A minibinder against a Fido domain-containing protein

The target is a Fido domain-containing protein from Gammaproteobacteria.

Target sequence: MTIHFISAEEIVRFHDRLLQVTPGITGMPDPGRAEALMYRVLNKYEYEGVNDIWLLAAMHLLAIARGHIFNDGNKRTALFITLLFLKRNGIDVAANPAFVEMTVNAAAGRLTLEEIAAQLRA

Starting binder sequence: MADNWFSSGLPKWFGLAYALVIIDEIMEMEDEDEEVKKSKKDGKKLKRRILKYVKDLLESDSSDEESRRRARRQYRRIKRLALKVFRKYEKLQ

Computed backbone of the complex, before any changes:
Amino acid sequence: MTIHFISAEEIVRFHDRLLQVTPGITGMPDPGRAEALMYRVLNKYEYEGVNDIWLLAAMHLLAIARGHIFNDGNKRTALFITLLFLKRNGIDVAANPAFVEMTVNAAAGRLTLEEIAAQLRA
Amino acid sequence: MADNWFSSGLPKWFGLAYALVIIDEIMEMEDEDEEVKKSKKDGKKLKRRILKYVKDLLESDSSDEESRRRARRQYRRIKRLALKVFRKYEKLQ
């Protein structure tokens, strides 16, 4: 039972591809922040015993959407990486237009991890 | 499975960005057999279509009905090729 996490390099790569297909300002205000945020998610699994794949997915979403990794595109990157995380772990979540609104609400601090997880699972 | 990224439930940029990521992964594969070579050829074609589609959207007047019809045709062609590329990629994994 090995959970496959998303690396900081992968997050940056997706963000680069995202900006090829949507407008946005390039750049990372703090180059090490993606790595630090993903380490926090990994530590929840490794040291705090969080094994629920849906909570871990929600942690990816919230960390990236609120983490200010990039000058632009943080919310879109957050949603993409979260779905990629689930897919990498064998879960193909059905496409749901509500996910865009969920991501906006998560970035605004309006949703808990449990609420995000519940919406991804639905 | 692979077509989840082009479903009507997600914005178009999801599928486009995902396709560019998959193309990157295909181009990193070793050219050991004809199926990988074919996938790289399709990947290059797909990338070219995606980037042209985005360029045309940025340069066009969205109020022009002919431009909108052209964009819809381009997107359908991208979607069809992307699904072919995704299915082949999944088999090569």

All structures and binding outcomes described here are computed by a model, and none has been measured.

1. The first design makes the binder substitutions N4L, L20W and D24Y. At the start, N4 grazes target V93 and A95, while on helix 2, L20 rests against target R17 and Q20 and D24 forms a salt bridge with that arginine. Computed binding goes down sharply, and the binder can no longer be placed reliably. Losing the charge pair and crowding the arginine with two aromatic rings are plausible causes.

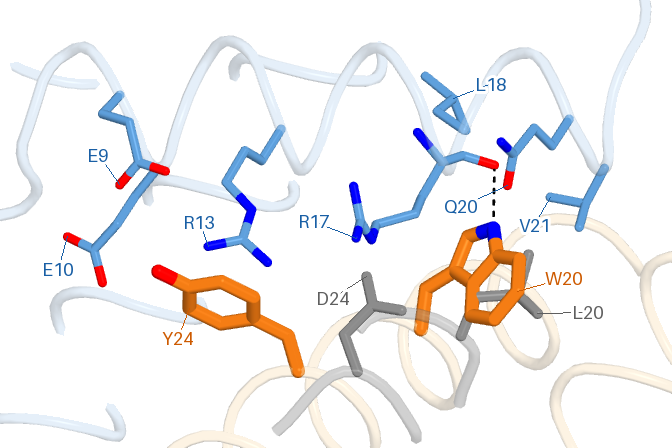
L20W and D24Y near target R13, R17 and Q20, with old side chains in gray, new ones in orange and target residues in blue. In every panel, a dashed line is a polar contact in that particular model; some don't hold up in repeat predictions, and the text doesn't count them.

2. Y18L and L20A alter helix 2 of the starting design, where Y18 lies against target F80 and L20 against target R17 and Q20. Computed binding goes down. The new contacts are uncertain, but both side chains shrink and probably cover less of the target.

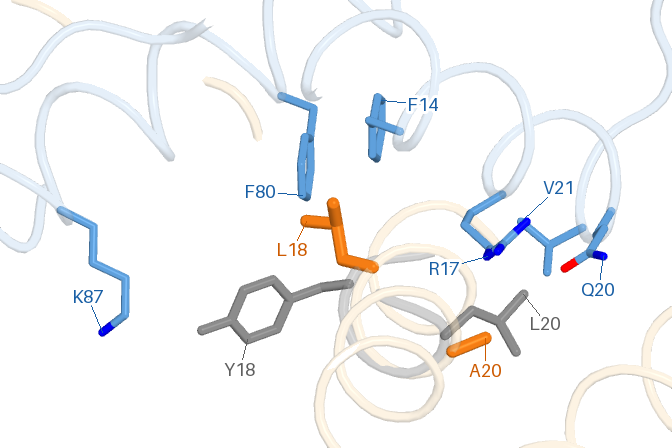
L20A and Y18L, overlaid on the earlier pose, near target R17, Q20 and F80.

3. L16I and V54M change two residues that meet target V21, from helices 2 and 3 respectively. The result is lower computed binding, with no dependable structure. A branch nearer the backbone at position 16, or a longer chain at 54, may spoil the fit around this small valine.

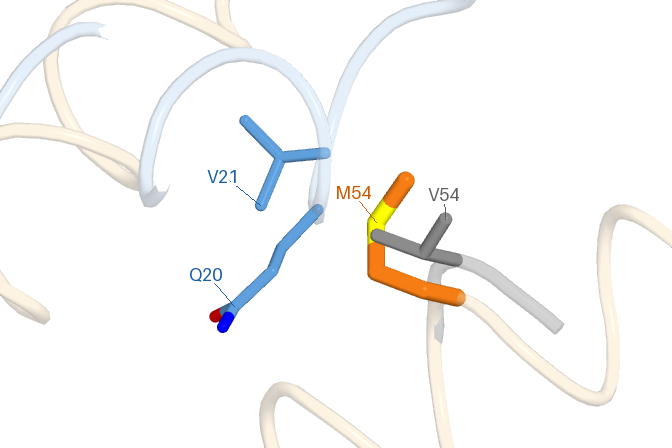
V54M beside target Q20 and V21.

4. L10R replaces a loop leucine that contacts target L83 and A95, and L51R a helix 3 leucine that skims target Q20. Computed binding falls. The complex is poorly defined, though putting a charge against the nonpolar surface at position 10 is a likely cost.

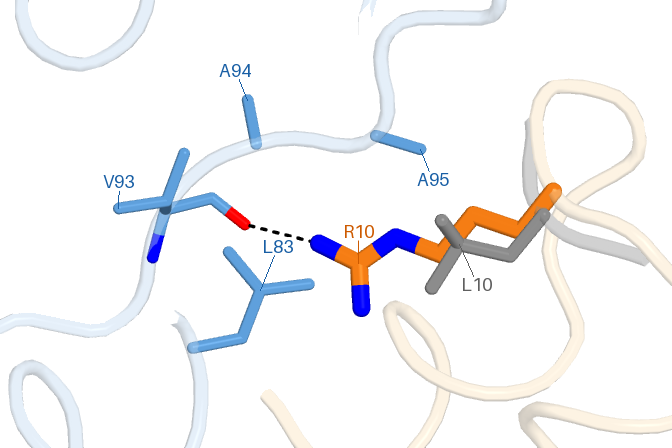
L10R near target L83, V93 and A95.

5. G9L comes with D24E. The loop glycine lightly touches target A95, N96 and P97, and the aspartate pairs with target R17. Computed binding drops steeply, leaving no trustworthy pose. Leucine may disfavor a loop shape that glycine allows, or glutamate may hold the same charge too far out.

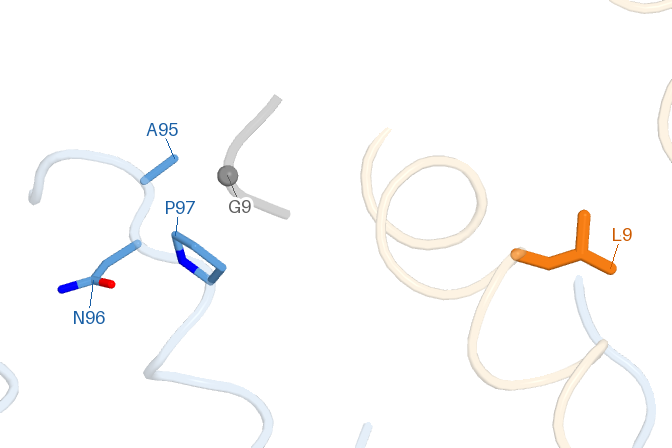
G9L, overlaid on the earlier pose, beside target A95, N96 and P97.

6. W5F and W13K replace both tryptophans. On helix 1, W5 lies among target F80, L83, L84 and K87, and on helix 2, W13 meets target L18, T22 and R76. Computed binding goes far down, and the arrangement becomes uncertain. Phenylalanine offers less surface, while lysine removes a broad ring and may repel target R76; either could contribute.

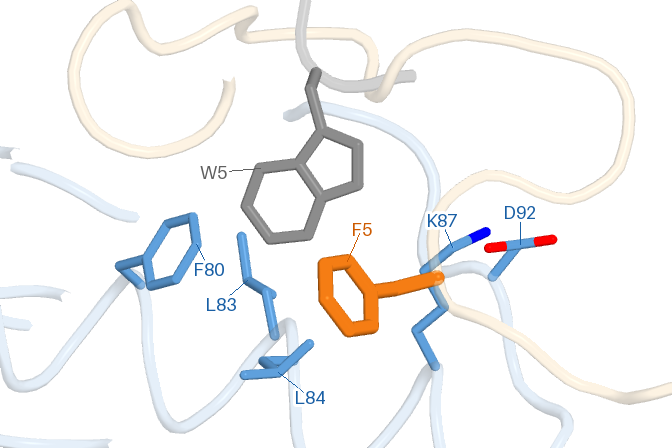
W5F, overlaid on the earlier pose, among target F80, L83, L84 and K87.

7. This design combines M1K, S7L and L20Y. Of the loop residues, M1 contacts target D92 and S7 brushes target A95, while L20 sits against target R17 and Q20. A large fall in computed binding follows, without a reliable structure. As in design 1, a ring at position 20 may be too bulky, but neither design tests it alone.

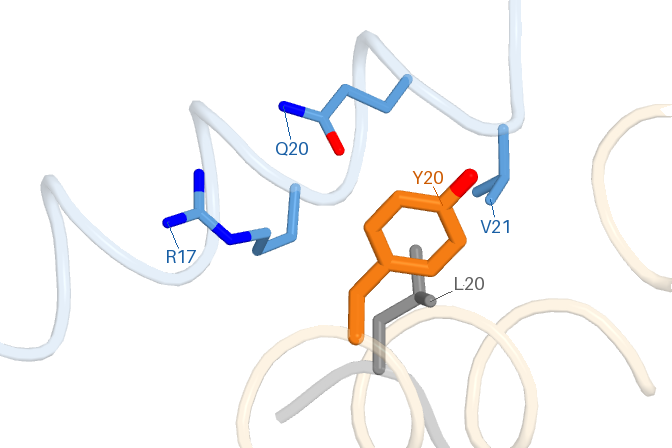
L20Y beside target R17, Q20 and V21.

8. E35D and K47E change helix 3 residues that have no lasting contact with the target. Computed binding goes up, and this replaces the start as the best design so far. D35 still has no steady partner, but E47 forms a salt bridge with target R17. Binder L51 takes over from L20 against target Q20, and binder E25 comes near the like-charged target E10. Exchanging a positive charge for a negative one near the arginine is the likeliest benefit, although it is not tested separately.

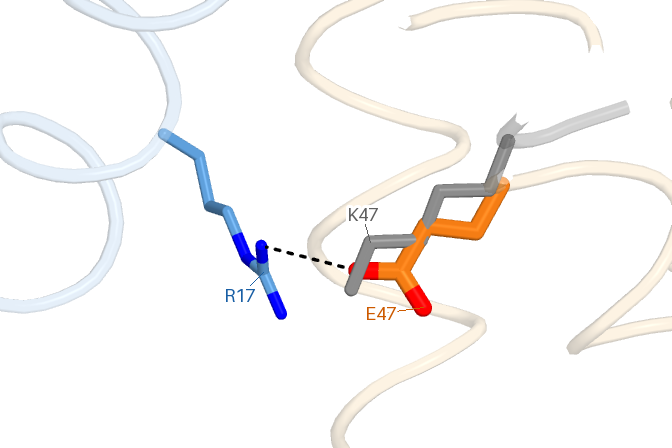
K47E beside target R17.

9. With E35D and K47E carried forward, the design adds W5R and V21I. W5 occupies the patch of target F80, L83, L84 and K87, and binder V21 touches target F14 and R17. Computed binding is about level, and neither substitution is kept. R5 makes only glancing contacts, I21 additionally reaches target F80, and binder E28 loses its salt bridge to target R13. Extra packing by isoleucine may offset the missing ring, or the tryptophan may matter less than its contacts suggest.

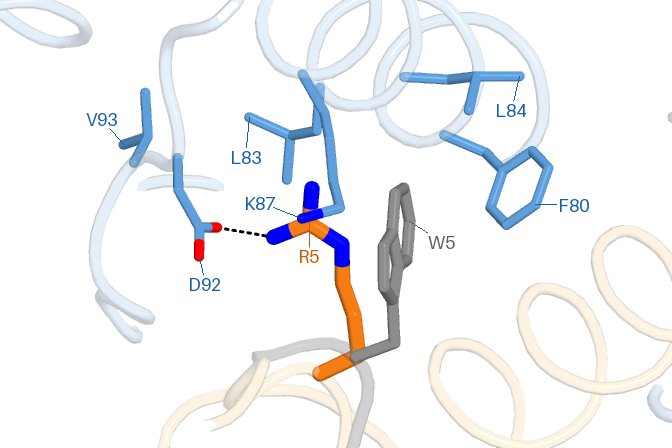
W5R near target F80, L83, K87 and D92.

10. F14Y adds a hydroxyl to a helix 2 ring lying against target L79, F80 and L83, and L58Q replaces a helix 3 leucine that grazes target P23. Computed binding hardly moves, so design 8 remains the best design so far. Y14 keeps target L79 and F80, Q58 has no steady contact, and binder N4 loses a hydrogen bond to the backbone of target V93. The site seems to tolerate the hydroxyl without rewarding it.

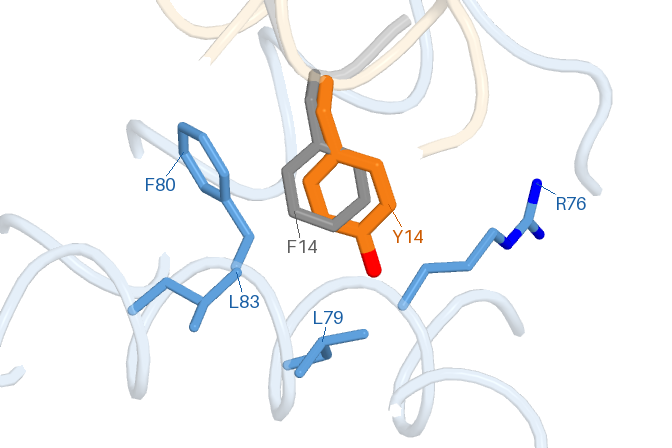
F14Y among target R76, L79, F80 and L83.

11. N4D, L16V and V21S come together. N4 hydrogen-bonds to the backbone of target V93, L16 contacts target V21, and binder V21 meets target F14 and R17. Computed binding declines, and the new contacts cannot be assigned. Aspartate cannot donate a hydrogen bond as asparagine can, and the other two substitutions remove nonpolar surface, so the loss may be shared.

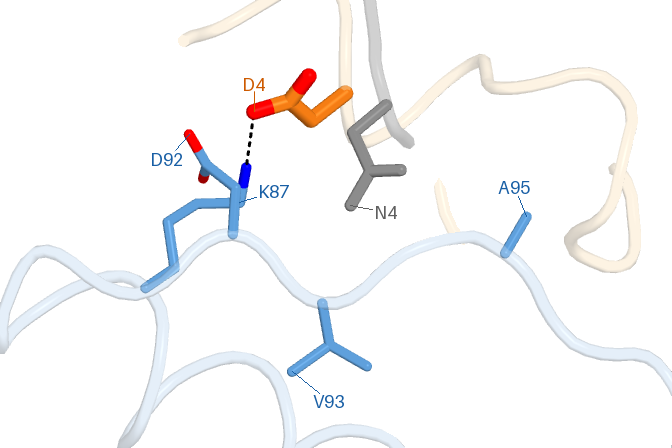
N4D near target K87, D92, V93 and A95.

12. L10R is now paired with W13L. In the best design so far, L10 touches target A95 and W13 lies against target L18 and R76. Computed binding goes down heavily, with no settled pose. Both designs that replace W13 suffer large losses, which suggests that its broad ring matters, but L10R also accompanies the loss in design 4.

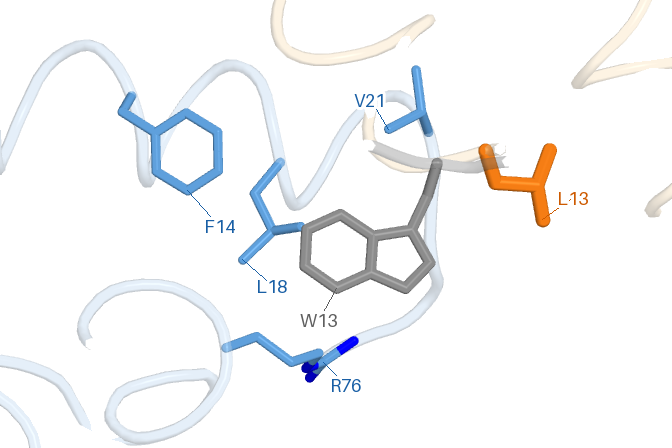
W13L, overlaid on the earlier pose, near target L18, V21 and R76.

13. A17M, E25R and E28K all lie on helix 2. A17 contacts target F14, E25 sits near target E10, and E28 forms a salt bridge with target R13. Computed binding is much lower, and the binder's placement is unclear. Although R25 could relieve a repulsion, two new positive charges may be unwelcome near target R13 and R17. Methionine may also fit poorly.

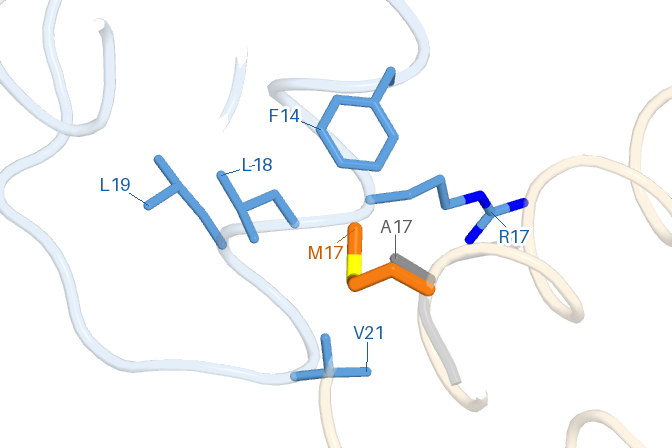
A17M, overlaid on the earlier pose, near target F14, R17 and L18.

14. L20I and I50L exchange isomers. L20 leans on target R17, and I50, on helix 3, just reaches target V21. Computed binding goes down, and no reliable structure shows why. Since size and charge are unchanged, branching presumably matters, either at the interface or between the binder's helices.

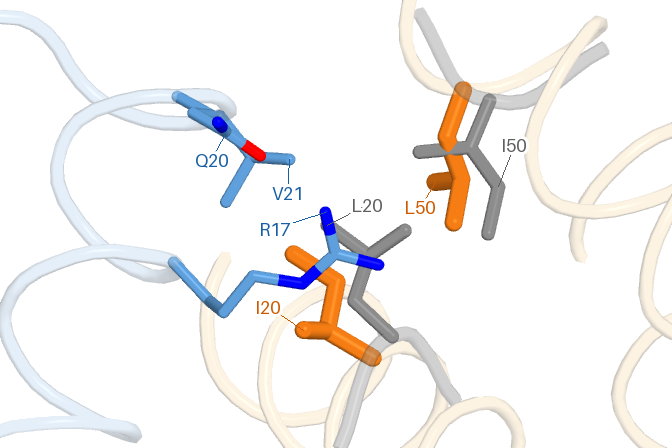
L20I and I50L beside target R17, Q20 and V21.

15. A17L enlarges the alanine that touches target F14, and E30P changes a loop residue with no steady target contact. Computed binding goes up sharply, making this the best design so far. L17 lies against target R17, L18 and F80, P30 stays off the interface, and the bridge from binder E28 to target R13 is lost. Leucine probably fills a hydrophobic space that alanine leaves open, although proline may help by stiffening the loop. The loss with methionine in design 13 may therefore reflect its shape or the accompanying charge reversals more than its size.

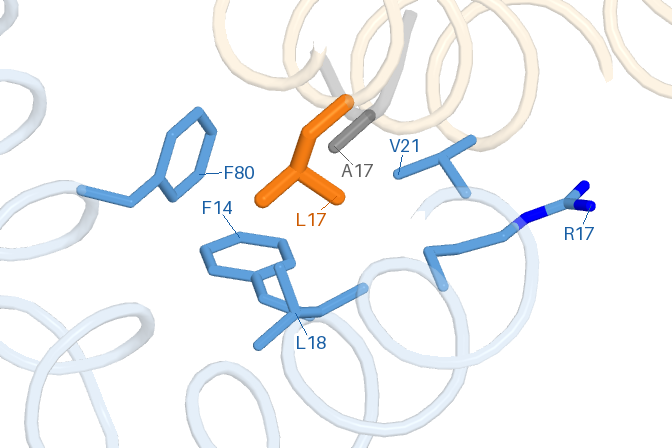
A17L among target F14, R17, L18 and F80.

16. N4Q, F14L and L58R are added to design 15. There, N4 hydrogen-bonds to the backbone of target V93 and A95, binder F14 contacts target L79, F80 and L83, and L58 brushes target P23. Computed binding rises, and all three are kept. Q4 rests against target D92, L14 retains target F80 and L83, and R58 lightly touches target L19 and Q20. Position 14 apparently needs no aromatic ring, but the contacts do not explain the gain.

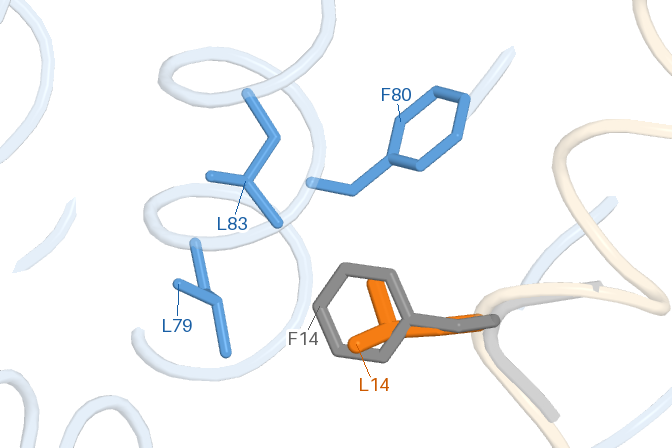
F14L beside target L79, F80 and L83.

Design 16 is the best overall, with computed binding far above the start and a confidently predicted interface. It carries N4Q, F14L, A17L, E30P, E35D, K47E and L58R.

Final binder sequence: MADQWFSSGLPKWLGLLYALVIIDEIMEMPDEDEDVKKSKKDGKKLERRILKYVKDLRESDSSDEESRRRARRQYRRIKRLALKVFRKYEKLQ

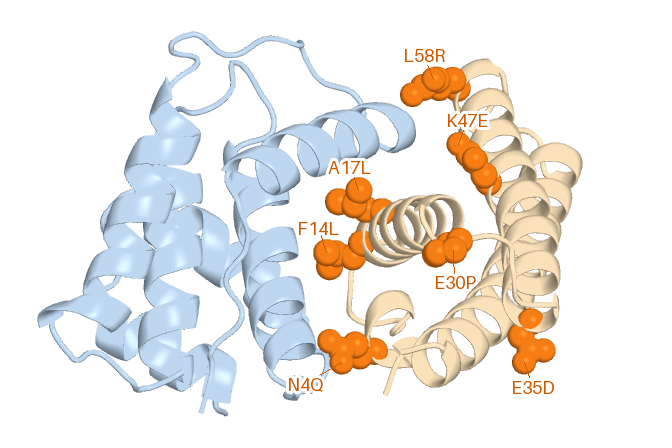
The whole final complex, with the target in pale blue, the binder in pale orange and side chains that differ from the start as orange spheres.

The predictions favor a hydrophobic face on binder helix 2 laid across target F14, L18, F80, L83 and L84. This face uses tryptophan at 13, leucines at 14 and 17, tyrosine at 18, and valine or perhaps isoleucine at 21. Binder W5, L10 and P11 extend the nonpolar contact toward target A95 and V100, while binder L16 and V54 flank target V21. Around target R17, the preferred arrangement is leucine at binder position 20, aspartate at 24 and glutamate at 47. In the final model, binder E25 and E90 also pair with target R88 and K87, respectively.

The predictions disfavor replacing binder W13, L20 or D24, placing arginine at 10, trimming the nonpolar side chains at 16 and 21, and making 25 and 28 positive. Because every design changes several residues at once, these preferences are inferred from combinations. Together they point to closely fitted nonpolar side chains at the center, bordered by acidic ones that meet the target's basic residues.